The target was a DUF4440 domain-containing protein from Pseudomonadota.

Target sequence: MQLSFWHWAICAALIAAPVQAGQEVGDYRSLPKDLAAAATAYDLAQFKSNRPELERLLADDYTLAGSSGKNQTKAEYIADAVAPGSKTSYVAISQQVTKVWPGGAVLGGMVDAKGYNHGKAFSIRARFVDVWAKRNGQWQVIFTQVNEAP

Starting minibinder sequence: MEKLKKKIKKGKVTKKDAKKFVKVLEKEGNSDLAFALKQLVKYGSDKQIHKIVEVFYKLYLEWKKEQ

The two are predicted to dock like this:
Amino acid sequence: MQLSFWHWAICAALIAAPVQAGQEVGDYRSLPKDLAAAATAYDLAQFKSNRPELERLLADDYTLAGSSGKNQTKAEYIADAVAPGSKTSYVAISQQVTKVWPGGAVLGGMVDAKGYNHGKAFSIRARFVDVWAKRNGQWQVIFTQVNEAP
Amino acid sequence: MEKLKKKIKKGKVTKKDAKKFVKVLEKEGNSDLAFALKQLVKYGSDKQIHKIVEVFYKLYLEWKKEQ
């Protein structure tokens, strides 16, 4: 894998990448522009398993908490997302809830997602909430709560 | 808040503690942070509550620094 080639291709694609049908990116038009851009980039990074963007957009102290009490660190989450045999083939975000305050936000909703994780098929419907903080002028996700729904 | 900090350190945070934290946030004038915490508590399992409160305590401290 040629890192210099990947860096050039990734940068060019991020400038003009359209949102695909099926609501792969949430509706962030009512948010402050910098937060909307970060949230859009994060949704795309998750869908496309974009490691450089996931590394940038997740805080170093990031935790994902599932309903069972088992948690993932930033490193564990990214490793799963970019592992061989891992990909998202479908994602739909609905029932969005947003709240913004100085230096922080919650961006949540329902997600329907399908794909593969380490080569094993998955299909999930869940309520999620991403908790965002603005640190050193940059919006990052510091915590995600996920609760599976029927 | 000093009592909540101790409970966070001891890993003994309950949903009742989280609801009290919501009220503190409302009283101190950050109704948006309070609403956000309330949303996570509403859908949170008992096993998630400690981490939720720990995260929101950090957000509260960051917000207080901006005041």
């Amino acid at each position: 894998m040629q890192l210099s080639f990947w860096h050039w291709a990734i940068c060019a694609a991020l400038i003009a990448a359209p949102v695909q049908a099926g609501q792969e990116v949430g509706d962030y038009r009512s948010l402050p522009k910098d937060l909307a851009a970060a949230a859009t980039a994060y949704d795309l990074a998750q869908f496309k398993s974009n490691r450089p963007e996931l590394e940038r957009l997740l805080a170093d102290d990031y935790t994902l908490a599932g309903s069972s009490g088992k948690n993932q660190t930033k490193a564990e989450y990214i490793a799963d997302a970019v592992a061989p045999g891992s990909k998202t083939s479908y994602v739909a975000i609905s029932q969005q809830v947003t709240k913004v305050w100085p230096g922080g936000a919650v961006l949540g909703g329902m997600v329907d997602a399908k794909g593969y994780n380490h080569g094993k098929a998955f299909s999930i419907r869940a309520r999620f909430v991403d908790v965002w903080a603005k640190r050193n002028g940059q919006w990052q996700v510091i915590f995600t709560q996920v609760n599976e729904a029927p | 808040m000093e009592k909540l900090k101790k409970k966070i350190k001891k890993g003994k945070v309950t949903k009742k503690d989280a609801k009290k934290f919501v009220k503190v946030l409302e009283k101190e004038g950050n109704s948006d942070l309070a609403f956000a915490l309330k949303q996570l508590v509403k859908y949170g399992s008992d096993k998630q509550i400690h981490k939720i409160v720990e995260v929101f305590y950090k957000l509260y401290l960051e917000w207080k620094k901006e005041q």

All structures and binding outcomes here were computed, with each mutation judged from a predicted complex rather than a measurement.

## Round 1: K47L/Q48P

In binder helix 4, K47 lay against target S68 and G69, while Q48 hydrogen-bonded to target N147 and the backbones of A65, G66 and V146. With K47L/Q48P, predicted binding suffered badly, and the starting design remained the current lead.

L47 met target Q145, P48 only grazed A65 and Q145, and binder L40 lost its backbone hydrogen bond to Q145. Proline cannot reproduce glutamine's polar network and can distort a helix, making it the likelier cause, though neither mutation was tested alone.

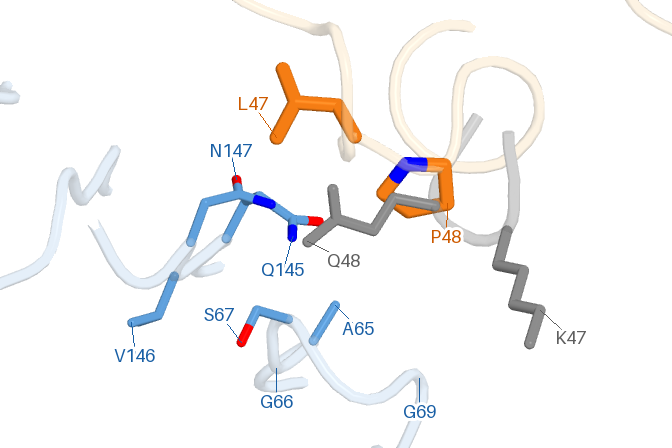
K47L/Q48P near target A65, G66, S67, G69, Q145, V146 and N147, with old side chains gray, new ones orange and target residues blue. Dashes in these pictures mark polar contacts in a single prediction; the discussion ignores those that don't recur across predictions.

## Round 2: N30Y/L40F

Binder loop residue N30 brushed target W101. L40, in helix 3, nestled against target V129, F143 and Q145, with a backbone hydrogen bond to Q145. The N30Y/L40F change greatly hurt modelled binding and was dropped.

Y30 found no lasting partner. F40 added target V131, but binder L33, V55 and E62 lost contact with target W101, I142 and R135, respectively. The added bulk may have shifted the helices.

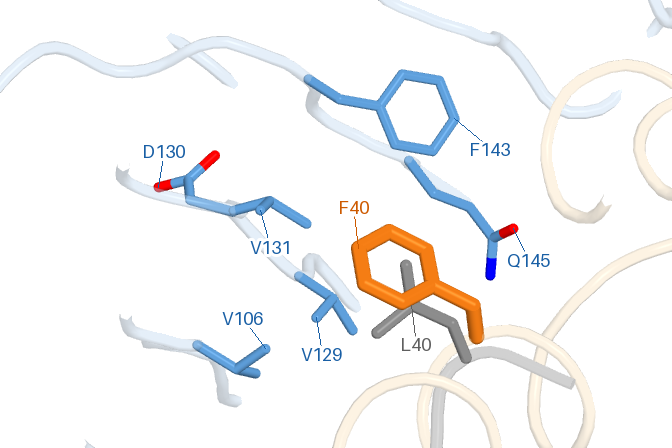
L40F beside target V129, V131, F143 and Q145.

## Round 3: K51A

Binder K51, in helix 4, rested against target T63 and F143. As a variant of the current lead, K51A was predicted to bind about equally well and was not adopted.

A51 still reached F143 but not T63, suggesting that lysine's length and charge brought little net benefit here.

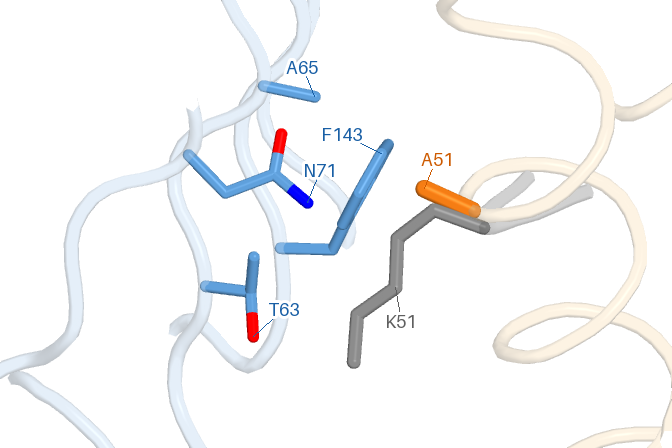
K51A with target T63, A65, N71 and F143.

## Round 4: L33V/I52R

Binder L33, in helix 3, touched target W101, and I52, in helix 4, touched target F143. Relative to the current lead, L33V/I52R was expected to bind far worse, so it was discarded.

Both contacts survived, and R52 added a hydrogen bond to target Q145. However, binder S45 and Q48 lost their bonds to the target backbone at S67 and A65, with Q48 finding G69 and N71 instead. Burying a charge beside F143 was a plausible cost, though valine's poor fit to helices could also have contributed.

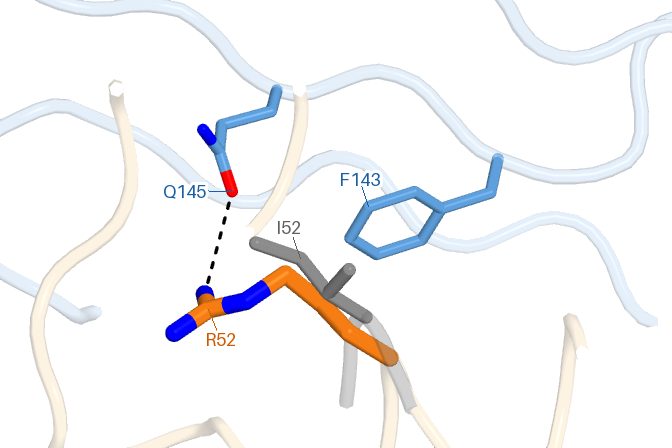
I52R beside target F143 and Q145.

## Round 5: L40F

This round changed only binder L40, which sat against target V129, F143 and Q145. The computed effect of L40F on binding was strongly negative, and leucine stayed.

F40 kept every contact and added target V131, so the contacts alone did not explain the loss. A broad, rigid ring probably fitted this space poorly, which could also account for round 2.

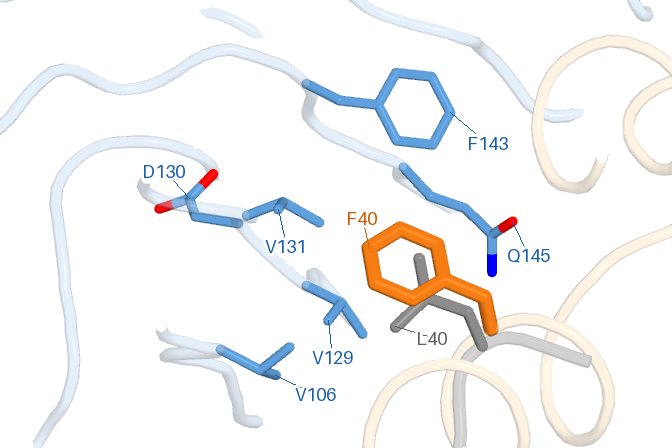
L40F among target V106, V129, V131, F143 and Q145.

## Round 6: L33K/V55T

Binder L33 leaned on target W101, and V55, in helix 4, on target I142 and F143. Following L33K/V55T, predicted binding was essentially unaltered, and the current lead stood.

Both new residues kept those partners, plausibly because lysine's aliphatic stem can lie along tryptophan and threonine resembles valine in shape. Binder F56 left target V131, and binder E62 lost its salt bridge to target R135, which suggested that neither contact was essential.

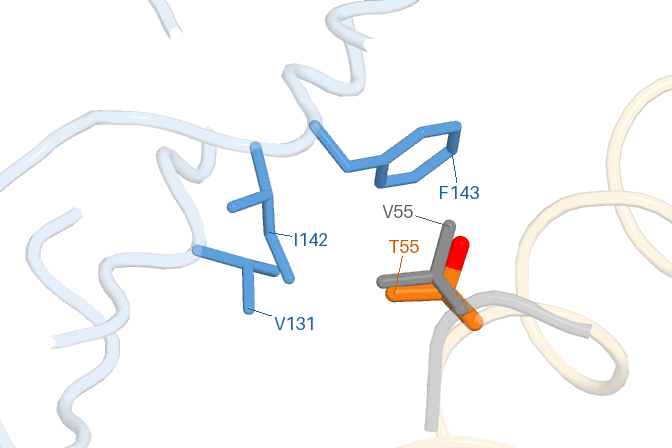
V55T with target V131, I142 and F143.

## Round 7: L40Y/E62M

Binder L40 contacted target V129, F143 and Q145, while E62, in helix 4, paired with target R135. With L40Y/E62M, modelled binding suffered severely, and the pair was set aside.

Y40 reached target V131 and hydrogen-bonded to the V129 backbone, but the backbone bond to Q145 disappeared. M62 traded the salt bridge for contact with target A133. Given rounds 5 and 6, the aromatic ring seemed a likelier problem than the missing salt bridge.

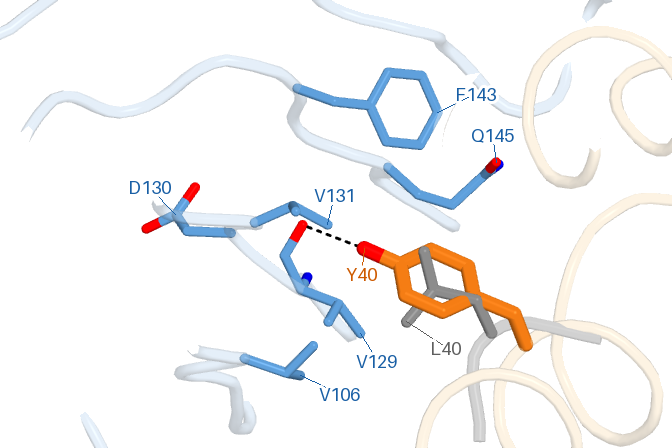
L40Y beside target V129, V131, F143 and Q145.

## Round 8: F35V/I52L

Binder F35, in helix 3, lay along target K99, and I52 met target F143. The F35V/I52L change was roughly neutral for predicted binding and was not carried forward.

V35 had no persistent partner, while L52 stayed on F143. Unless the effects cancelled, the ring at 35 was dispensable and leucine was an adequate hydrophobic substitute at 52.

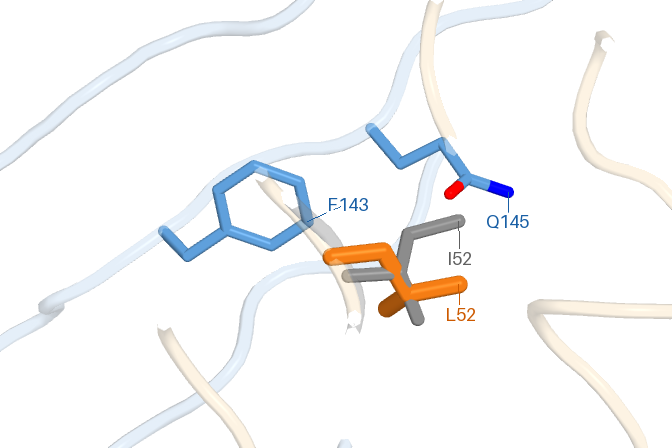
I52L next to target F143 and Q145.

## Round 9: N30Q/L40Y

Binder N30 skimmed target W101, and L40 sat against target V129, F143 and Q145. As a variant of the current lead, N30Q/L40Y was a much weaker binder in the model and was rejected.

Q30 remained marginal to the interface. Y40 again exchanged the backbone bond to target Q145 for one to V129, and binder Q48 lost its bond to target A65. The result fitted the view that position 40 had too little room for a ring.

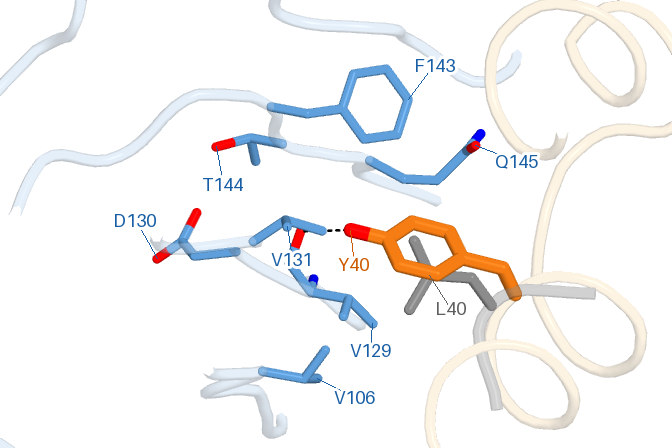
L40Y among target V129, V131, F143, T144 and Q145.

## Round 10: Y43Q/K51L

Binder Y43, in helix 3, lay against target R127, and K51 against target T63 and F143. Relative to the current lead, Y43Q/K51L was predicted to bind better, and it became the new lead.

Q43 retained R127, L51 contacted target N71 and F143, and binder K47 gained a hydrogen bond to the target's S68 backbone. Leucine may have covered F143 better than lysine or alanine, but its contribution could not be separated from that of Q43.

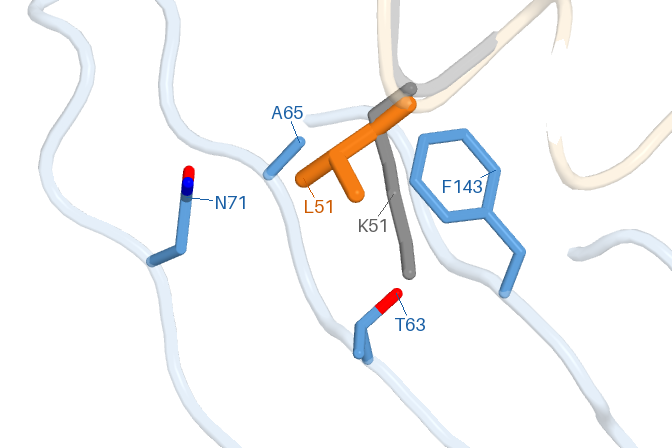
K51L with target T63, A65, N71 and F143.

## Round 11: L40V/E62D

Binder L40 lay against target V129, F143 and Q145, and E62 formed the salt bridge to target R135. The predicted effect of L40V/E62D on binding was negative, so neither mutation was kept.

V40 retained V129 and the backbone bond to Q145 but no longer reached F143, and D62 lost the salt bridge. Both side chains were probably too short, with round 6 pointing to position 40 as the costlier one.

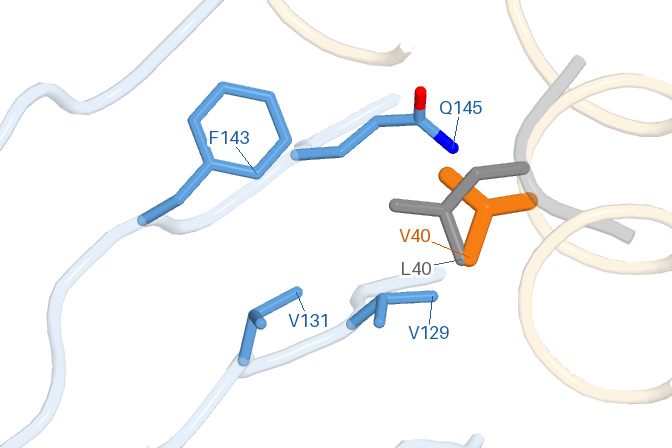
L40V near target V129, V131, F143 and Q145.

## Round 12: L40M

Binder L40, still against target V129, F143 and Q145, was changed alone. Following L40M, computed binding was enhanced, and this variant became the current lead.

M40 preserved those contacts and the backbone bond while adding target V131, which binder V55 and L59 now also touched. Phenylalanine at 40 had reached the same residues, so shape probably made the difference. Slender, flexible methionine could fill a space that valine underfilled and rings crowded.

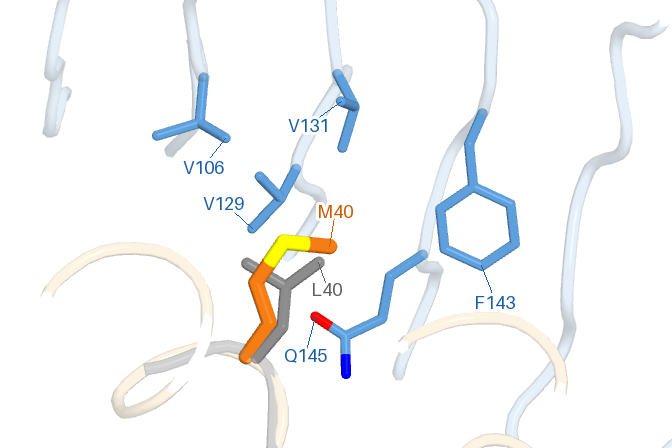
L40M among target V106, V129, V131, F143 and Q145.

## Round 13: N30D/I52M

In the current lead, binder N30 rested against target W101 and I52 against target F143. With N30D/I52M, predicted binding suffered heavily, and the lead was retained.

D30 lost W101. M52 kept F143, but binder V55 and L59 withdrew from target V131 as F56 returned to it. Aspartate may have been unwelcome beside tryptophan, or a longer chain at 52 may have disturbed the packing near M40.

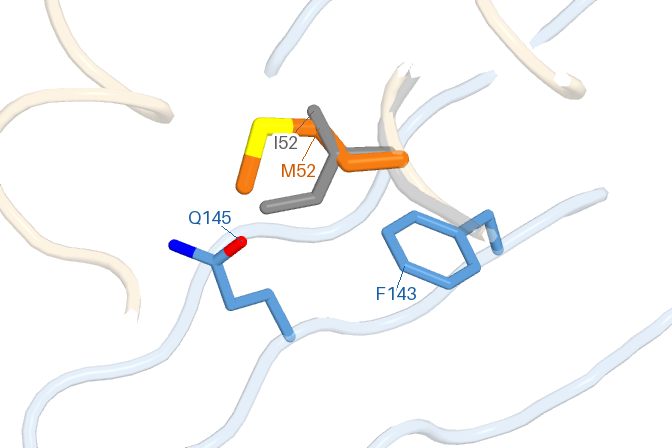
I52M beside target F143 and Q145.

## Round 14: A36I/K47L

Binder A36, in helix 3, sat against target W101 and V106, and K47 against target S68 and G69. The A36I/K47L change hurt modelled binding and was dropped.

L47 kept both partners and I36 added target K99, but binder Q43, V55 and L59 lost contact with target R127, V131 and W101, respectively. The branched side chain at 36 may have wedged the surfaces apart, although K47L could have shared the cost.

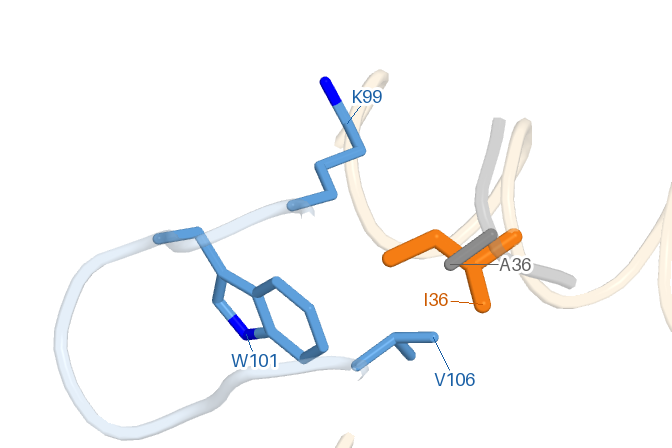
A36I with target K99, W101 and V106.

## Round 15: N30F/G44R

Binder N30 touched target W101, while G44, in the loop between helices 3 and 4, only grazed target Q145. As a variant of the current lead, N30F/G44R was predicted to be a far weaker binder and was discarded.

F30 made no stable contact. R44 hydrogen-bonded to target Q145 and N147, but binder S45 lost target S67 and binder Q43 lost target R127. The turn may have needed glycine's backbone freedom, though the two mutations were not separated.

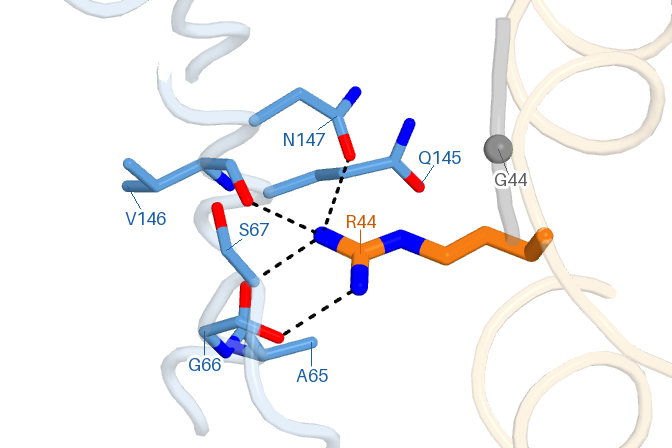
G44R near target A65, G66, S67, Q145, V146 and N147.

## Round 16: L33M/F35I

Binder L33 contacted target W101, and F35 contacted target K99. Relative to the current lead, L33M/F35I was expected to bind better, and both mutations were carried forward.

M33 and I35 kept the same partners, and binder L59 gained target A133. So small a shift did not clearly explain the improvement. Methionine may have conformed better to the tryptophan ring, but neither mutation was isolated.

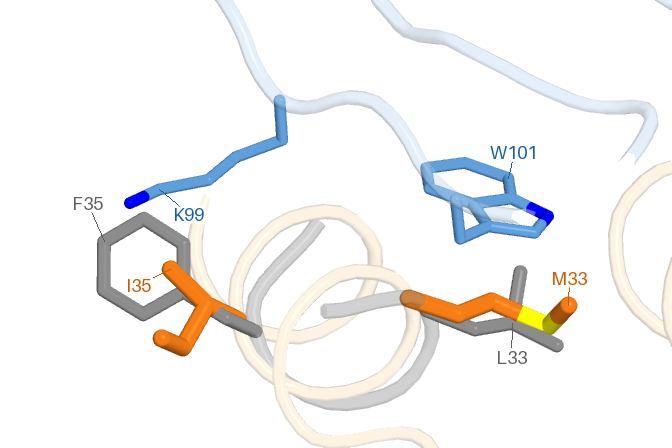
L33M/F35I beside target K99 and W101.

## Round 17: A36L

Binder A36 lay close against target W101 and V106. The computed effect of A36L on binding was sharply negative, and alanine stayed.

L36 added target K99, but binder N30, I35 and Q43 lost target W101, K99 and R127, respectively. As with isoleucine, extra bulk probably pushed helix 3 out of position.

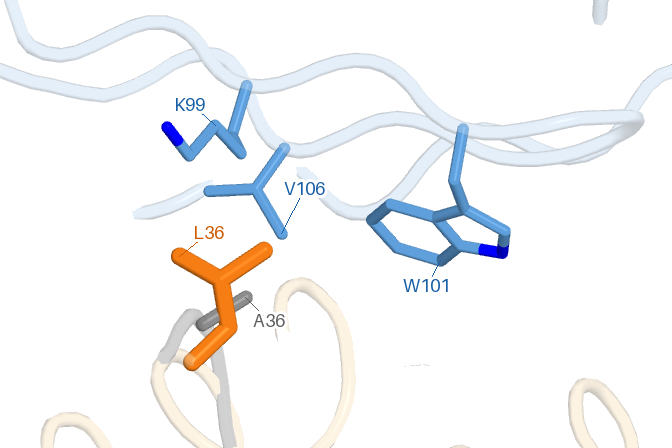
A36L with target K99, W101 and V106.

## Final design and what the predictions favor

The best design came from round 16 and carried L33M/F35I/L40M/Y43Q/K51L. It was predicted to bind far better than the start, with a confidently modelled interface.

Final sequence: MEKLKKKIKKGKVTKKDAKKFVKVLEKEGNSDMAIALKQMVKQGSDKQIHLIVEVFYKLYLEWKKEQ

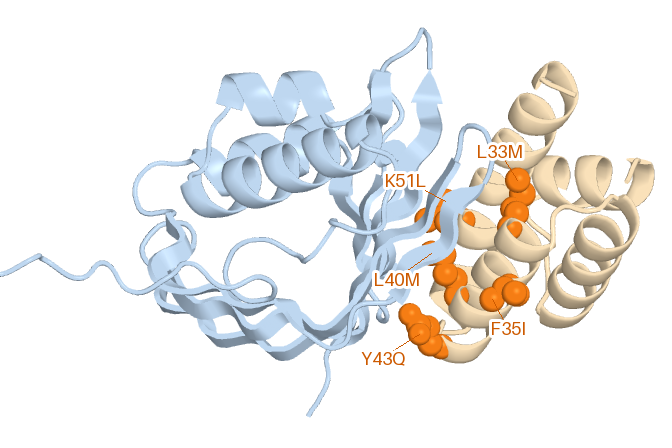
The whole final complex, with the target pale blue, the binder pale orange and side chains that differ from the start as orange spheres.

The predictions favored a close hydrophobic fit against the target's strands. In binder helix 3, that meant small alanine at 36 against target W101 and V106, and flexible methionine at 40 against target V129, V131, F143 and Q145. In helix 4, aliphatic L51, I52, V55 and L59 covered the surface from target F143 and I142 to W101. Binder positions 33, 35, 43 and 51 were more tolerant, with M33/I35 and Q43/L51 favored as pairs.

The favored designs also kept a polar anchor, with binder S45, K47 and Q48 bonded to the target backbone across A65 to S68, and Q48 also to V146 and N147. The salt bridges from binder K58 and E62 to target D61 and R135 persisted, though the latter appeared dispensable.

The clearest things to avoid were an aromatic ring at binder position 40 and added bulk at 36. Paired mutations also argued, less firmly, against valine at 40, proline at 48, arginine or methionine at 52, and replacing N30 or G44. Extra contacts often came with weaker predicted binding, so the model favored side chains that filled the available space without displacing their neighbors.